# Fitting a nanobody to a DUF3888 protein

How can a binder grip a surface that mixes exposed aromatic rings, polar side chains and open backbone? Rings favor nonpolar cover, while polar groups need hydrogen-bond partners once water is displaced. This site on a DUF3888 domain-containing protein from Priestia megaterium presents all three.

Target sequence: MKKNLCILSIITFIIFTFPINPKVEAVKPAVNEQYLQTSFLMLLDPYATKVINEKVGKDRSYSYFETQILSITKLEEGGYIVKVLYKTYTGPFNPPYGLETITFQIQSGSVKVIGFEHKKG

Starting nanobody: QVQLQESGGGLVQAGGSLRLSCAASGTTLSIKDVGWYRQAPGKERELVASISTGGSTNYADSVKGRFTISRDNAKNTVYLQMNSLKPEDTAVYYCAVAISPEGGRSAFLLYWGQGTQVTVSS

A model of the two together, with the target as the first chain:
Amino acid sequence: MKKNLCILSIITFIIFTFPINPKVEAVKPAVNEQYLQTSFLMLLDPYATKVINEKVGKDRSYSYFETQILSITKLEEGGYIVKVLYKTYTGPFNPPYGLETITFQIQSGSVKVIGFEHKKG
Amino acid sequence: QVQLQESGGGLVQAGGSLRLSCAASGTTLSIKDVGWYRQAPGKERELVASISTGGSTNYADSVKGRFTISRDNAKNTVYLQMNSLKPEDTAVYYCAVAISPEGGRSAFLLYWGQGTQVTVSS
């Protein structure tokens, strides 16, 4: 029985099983994720309401709880592309409904609407 | 910060009545459009009744003649009086308010309450 094969197995097993990764409990975020998302969406309101007004109509309304961030893509030059779905109502509460997909380009100190798609909801 | 609190839900026999209340803080309901919605299990949320800033009311066909929306401006509260209740009225009821963003923009933000359960037994 070759002792070298047993030594390699023991060393590999000891290295693999040695607790170099201490037990890590998931760290709760320092901030509430829903509040972070809602506050971020509130910052987008001036740009979202402007493009909805221009492209769909002045009588549209939407709620943060129904608004979905579909994607966030990092740009190599810095900045982010953010795609958001808004579910809209006619006037405050009424049909017909709308689905507004808005694409934002966010850079330091700048927010631009670079895409807009409307569908009936 | 706008907050809406619904109350007055509960269990009631068919043919009975309930009065729902929606009390607001952080906004003045008398100068806003306010609506009551409901959502039954497995169904989409539907408009039940609304009241405009001018006092005009609108009702879903399923509740016309049975439900009445009203407001008490002194209490900053909107009510839904529900009479002749049926089992199909069983749902969570939500109030909502439409608020313009600053600057009088035409698009509105909708704020929803947490909801109150109404259960109508046969």

Numbering is sequential along each chain, without an antibody numbering scheme. All structures and binding effects here are computed, not measured.

Initially, the binder's CDR3 loop pairs its backbone with target Arg60 and Tyr62, while binder Asp33, Tyr37 and Leu47 surround target Phe93. Every substitution is in the binder, and each candidate is built from and compared with the best design so far.

## Candidate 1

Q: What does Pro101→Gly do in CDR3?

A: It is predicted to be harmless but brings no gain. Neither residue keeps a steady hold on the target. The binder shifts, gaining contacts with target Asn94 and Phe65 while leaving Thr49. The starting design stays.

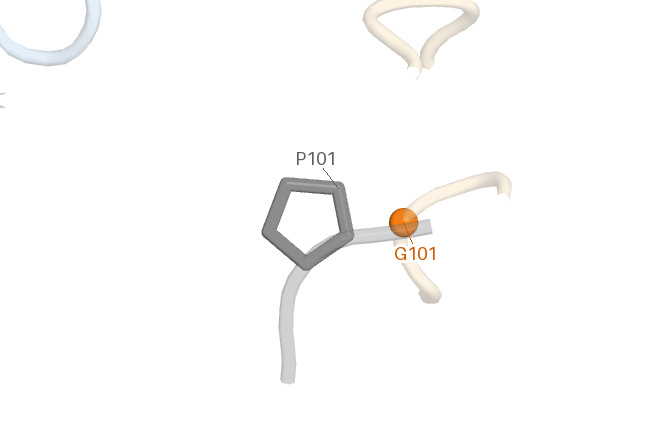
Pro101→Gly, with the old binder overlaid on the new pose and no target residue near enough to draw; close-ups show old side chains gray, new ones orange and target residues blue. Each close-up shows one of several predicted models, with close polar atoms joined by dashes; the text goes by what most predictions agree on, which may be fewer bonds.

## Candidate 2

Q: How does Ala96→Pro/Phe108→Ala fare in CDR3?

A: It scores below the starting design. Binder Ala96 grazed target Phe93, while Phe108 lay against target Ser61 and paired with the backbone of Arg60 and Tyr62. No reliable pose emerges, so either the lost ring or the proline could be responsible.

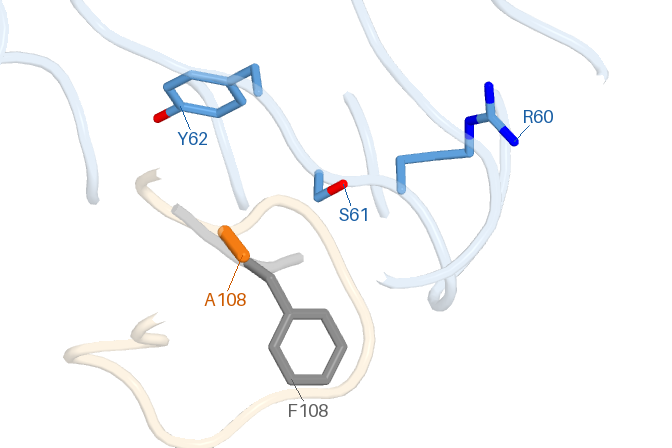
Phe108→Ala, overlaid on the earlier pose, with target Arg60, Ser61 and Tyr62.

## Candidate 3

Q: What about Ala98→Pro/Phe108→Ser?

A: This pair is predicted to be harmful. Binder Ala98 touched target Pro92, but the new arrangement is too uncertain to read. Again, ring removal cannot be separated from an added proline.

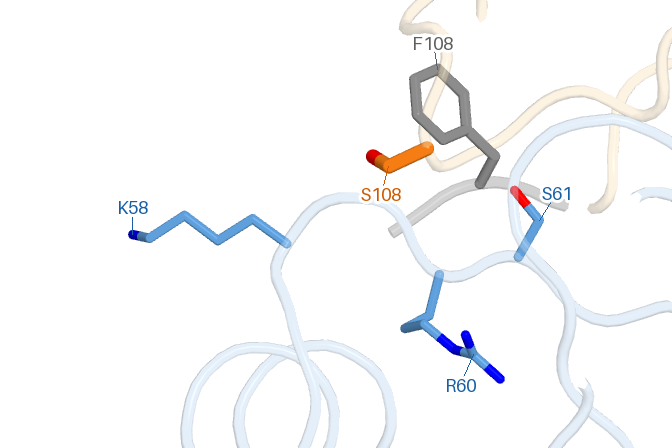
Phe108→Ser with target Lys58, Arg60 and Ser61.

## Candidate 4

Q: Does Asn58→Ser in CDR2 matter?

A: Predicted affinity is essentially unchanged. Binder Asn58 only brushed target Asn94, so the shorter serine probably has little to lose in this pose. It is not retained.

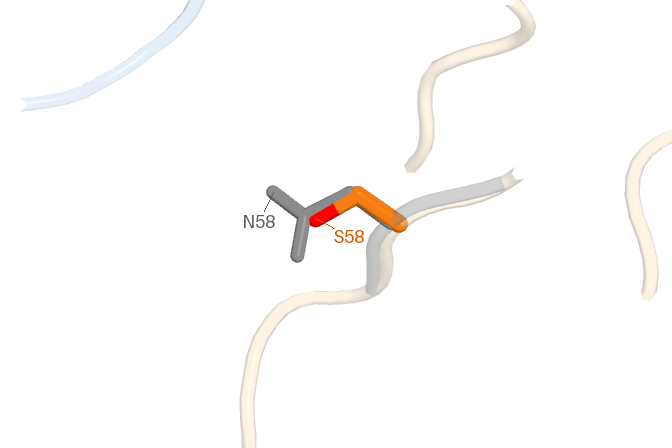
Asn58→Ser, with the old binder overlaid on the new pose and no target residue within drawing range.

## Candidate 5

Q: What follows from Val34→Phe/Gly35→Ile in CDR1?

A: The pair is predicted to be tolerated, without benefit. Both original residues skimmed target Phe93; now Ile35 rests against it, while Phe34 has no lasting contact. The binder shifts, pairing its Ser106 with target Tyr62, but the starting design stays.

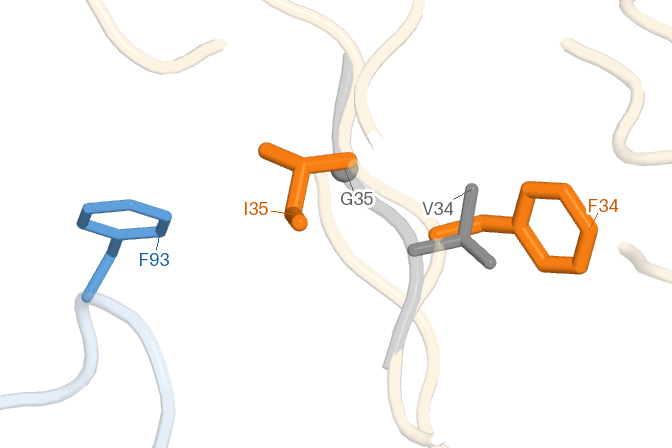
Val34→Phe/Gly35→Ile beside target Phe93, with the old binder overlaid on the new pose.

## Candidate 6

Q: What is the effect of Tyr111→Val in CDR3?

A: Predicted affinity increases greatly, and this becomes the best design so far. Binder Tyr111 leaned on target Tyr64, whereas valine makes no steady contact. The binder moves, forming hydrogen bonds from its Tyr37 to target Glu66 and from its Asn58 to target Asn94.

Binder Phe108 now pairs with the backbone of target Tyr62 and Tyr64 and reaches Tyr89 and Pro92. Binder Leu110 sits against target Ser63, Phe65 and Phe93. Removing the bulky tyrosine plausibly lets CDR3 settle into a better alignment.

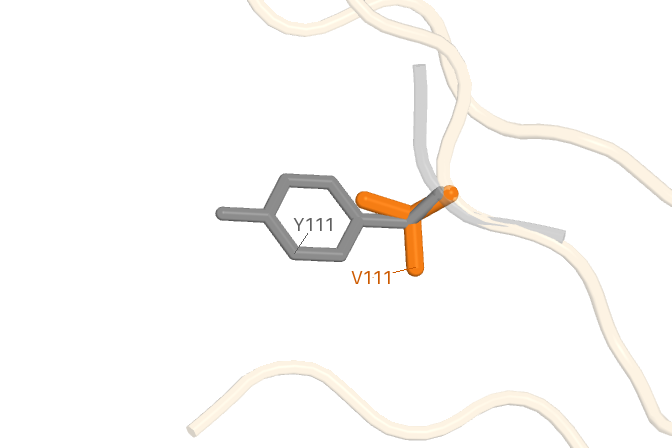
Tyr111→Val, with the old binder overlaid on the new pose and no target residue close enough to show.

## Candidate 7

Q: How does Phe108→Glu/Leu110→Phe compare?

A: It is predicted to be severely damaging. Glu108 keeps the backbone pairing and hydrogen-bonds to target Tyr89, but loses the ring's contacts from Ser61 through Ser63 and with Pro92. Phe110 keeps leucine's partners and adds target Glu66, while binder Asn58 loses its hydrogen bond. Burying a charge in place of a ring may be costly, though neither substitution is isolated.

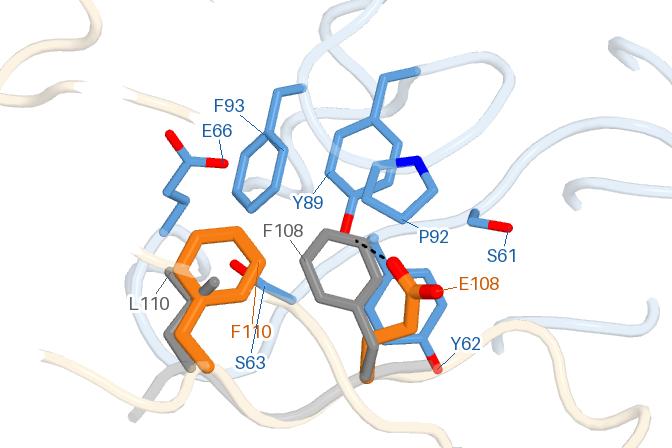
Phe108→Glu/Leu110→Phe amid target Tyr62, Glu66, Tyr89, Pro92 and Phe93.

## Candidate 8

Q: What happens with Asp33→Trp in CDR1?

A: Predicted affinity decreases. Aspartate touched target Pro92 and Phe93; tryptophan keeps only Phe93. The binder shifts, and its Tyr37 loses target Glu66 and Phe93, suggesting that the large ring displaces a useful neighbor.

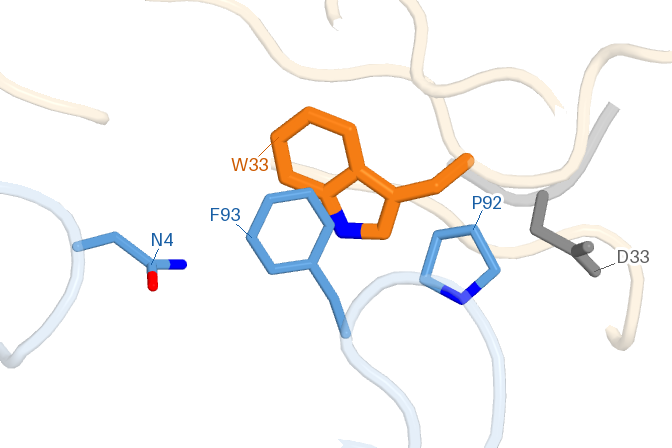
Asp33→Trp with target Asn4, Pro92 and Phe93.

## Candidate 9

Q: What comes of Val34→Ala/Phe108→Tyr/Leu110→Tyr?

A: It scores far below the best design so far, with no trustworthy pose. Binder Val34 only grazed target Phe93, whereas Phe108 and Leu110 were central. Their surroundings may not accommodate added bulk and hydroxyls, but the cause is unresolved.

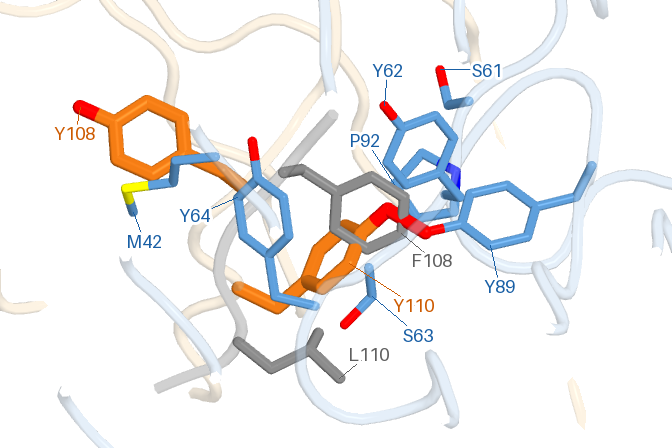
Phe108→Tyr/Leu110→Tyr near target Tyr62, Tyr64, Tyr89 and Pro92.

## Candidate 10

Q: How does Asp33→Trp/Ser106→Trp perform?

A: It is predicted to destabilize the complex greatly. Trp33 touches target Pro92 and Phe93, as aspartate did. In CDR3, Trp106 keeps the pairing with target Tyr62 and reaches Asp45 and Thr49, but drops serine's hydrogen bond to the Arg60 backbone. Binder Tyr37 again loses its partners, which the added contacts apparently cannot offset.

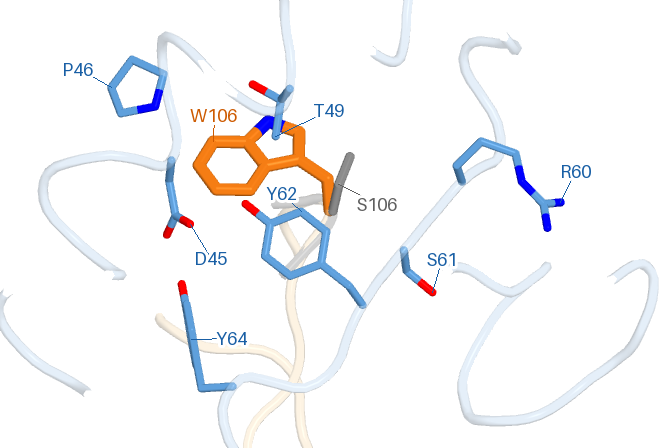
Ser106→Trp near target Asp45, Thr49, Arg60 and Tyr62.

## Candidate 11

Q: What does Gly35→Asn/Leu109→Pro bring?

A: Predicted affinity falls sharply, and the pose is uncertain. Binder Gly35 bordered target Phe93, and Leu109 covered target Tyr64. Proline could distort the paired stretch of CDR3, or asparagine could crowd Phe93.

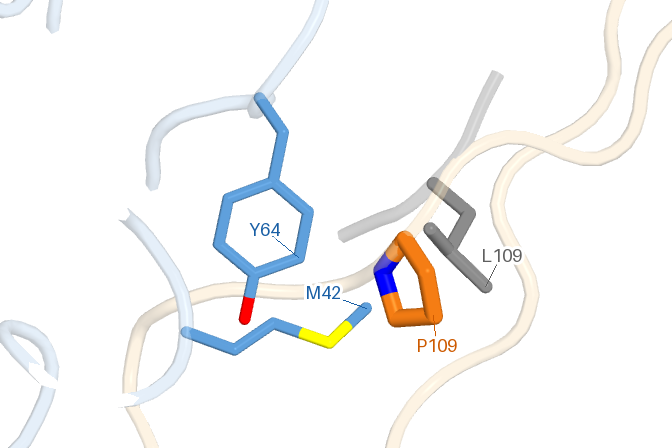
Leu109→Pro with target Met42 and Tyr64.

## Candidate 12

Q: Where does Ser106→Arg/Phe108→Leu/Leu110→Phe land?

A: It scores far below the best design so far. Arg106 trades a hydrogen bond to the target's Arg60 backbone for one to the Lys58 backbone. Leu108 keeps its backbone pairing but misses target Ser61 and Tyr89. Phe110 retains leucine's partners, and binder Asn58 loses its hydrogen bond. Backbone pairing alone seems insufficient.

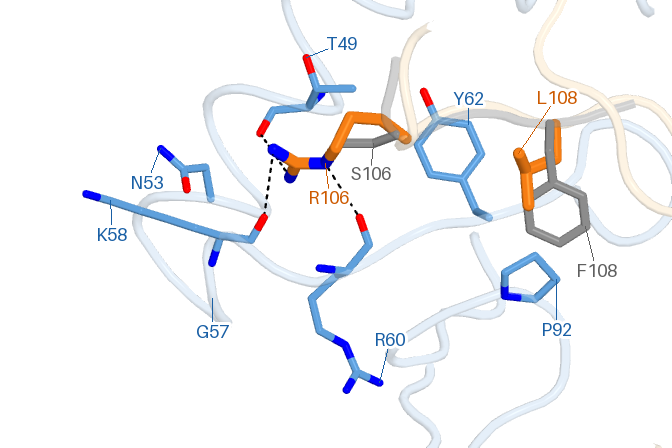
Ser106→Arg/Phe108→Leu near target Thr49, Lys58, Arg60, Tyr62 and Pro92.

## Candidate 13

Q: What does Asp33→Pro/Ser100→Phe change?

A: The pair is predicted to be advantageous and is carried forward. Pro33 keeps aspartate's contacts with target Pro92 and Phe93, without the charge. In CDR3, Phe100 reaches target Pro92, where serine had no steady partner. Both plausibly suit this nonpolar loop, although their contributions are inseparable. Binder Ser106 gives up its hydrogen bond to target Arg60.

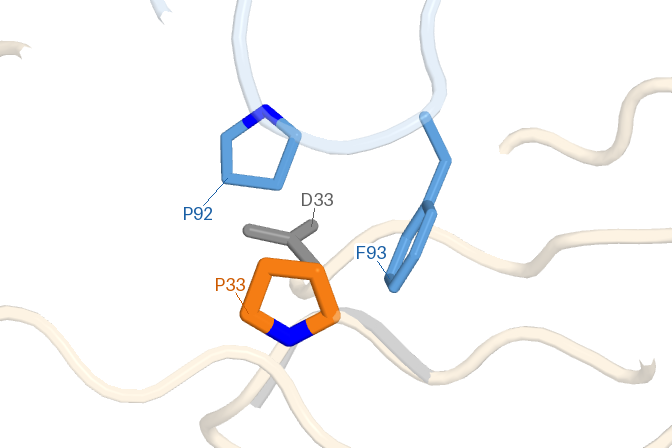
Asp33→Pro beside target Pro92 and Phe93.

## Candidate 14

Q: What results from Ile31→Lys/Val34→Thr/Gly104→Ser?

A: This scores above the best design so far and replaces it. Binder positions 31 in CDR1 and 104 in CDR3 have no steady target contact before or after, and Thr34 skims target Phe93 as valine did. The contacts do not explain the gain.

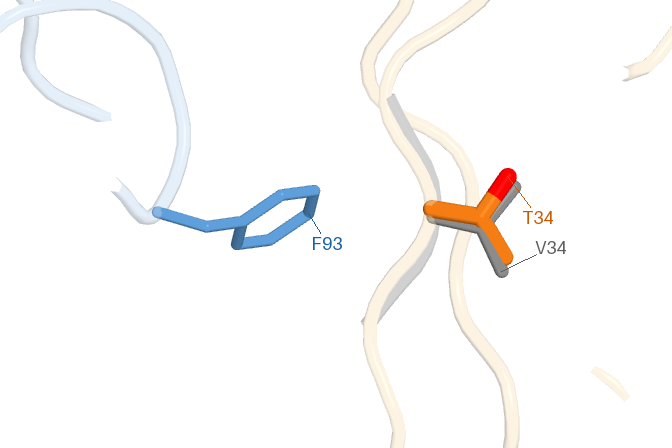
Val34→Thr beside target Phe93.

## Candidate 15

Q: How does Ala96→Lys/Ser106→Thr turn out?

A: It is predicted to be harmful. Lys96 presses on target Phe93, which alanine only brushed. Thr106 keeps its backbone pairing and adds contact with target Thr49 and Tyr62. However, binder Pro33 loses target Phe93 and binder Tyr37 loses target Glu66, perhaps through crowding.

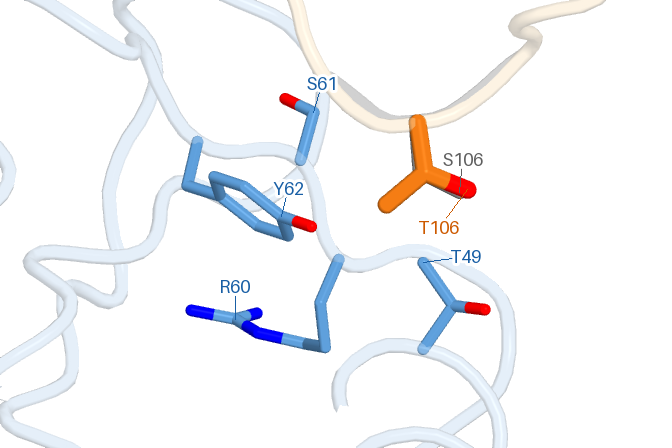
Ser106→Thr with target Thr49, Arg60, Ser61 and Tyr62.

## Candidate 16

Q: What is the outcome of Arg105→Ser/Phe108→Ala/Leu110→Lys?

A: It is predicted to be highly damaging, leaving no dependable pose. Binder Arg105 only grazed target Ser61. Likelier causes are removing the Phe108 ring and placing a charge where Leu110 met target Phe65 and Phe93.

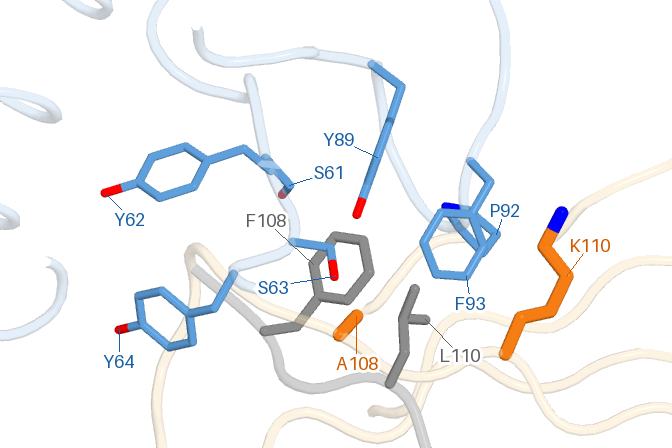
Phe108→Ala/Leu110→Lys near target Tyr62, Ser63, Tyr89, Pro92 and Phe93.

## What this target wants from a binder

Candidate 14 is the best overall, scoring far above the start with a confidently modelled interface. It carries Ile31→Lys/Asp33→Pro/Val34→Thr/Ser100→Phe/Gly104→Ser/Tyr111→Val.

Final nanobody: QVQLQESGGGLVQAGGSLRLSCAASGTTLSKKPTGWYRQAPGKERELVASISTGGSTNYADSVKGRFTISRDNAKNTVYLQMNSLKPEDTAVYYCAVAIFPEGSRSAFLLVWGQGTQVTVSS

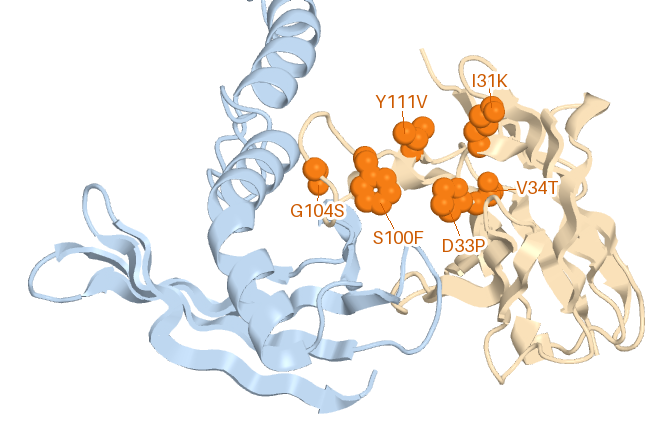
The final complex, with the target pale blue, the binder pale orange and side chains differing from the start as orange spheres.

The predictions favor a CDR3 that pairs its backbone with target Tyr62 and Tyr64 through binder Ser106 and Phe108. They favor phenylalanine at 108, reaching target Tyr89 and Pro92, and leucines at 109 and 110 against target Tyr64, Phe65 and Phe93. Every candidate replacing 108, 109 or 110 scores lower, though always with other substitutions present. At 111, valine is strongly preferred to tyrosine.

Around target Pro92 and Phe93, the predictions favor nonpolar cover from binder Pro33 and Phe100 together. Binder Tyr37 and Asn58 supply hydrogen bonds to target Glu66 and Asn94, and losing either accompanies lower predicted affinity.

The patterns to avoid are tryptophan at 33 and, less certainly, larger residues at 106, charges at 96, 108 or 110, and new prolines in CDR3. An added contact appears worthwhile only when the surrounding fit survives.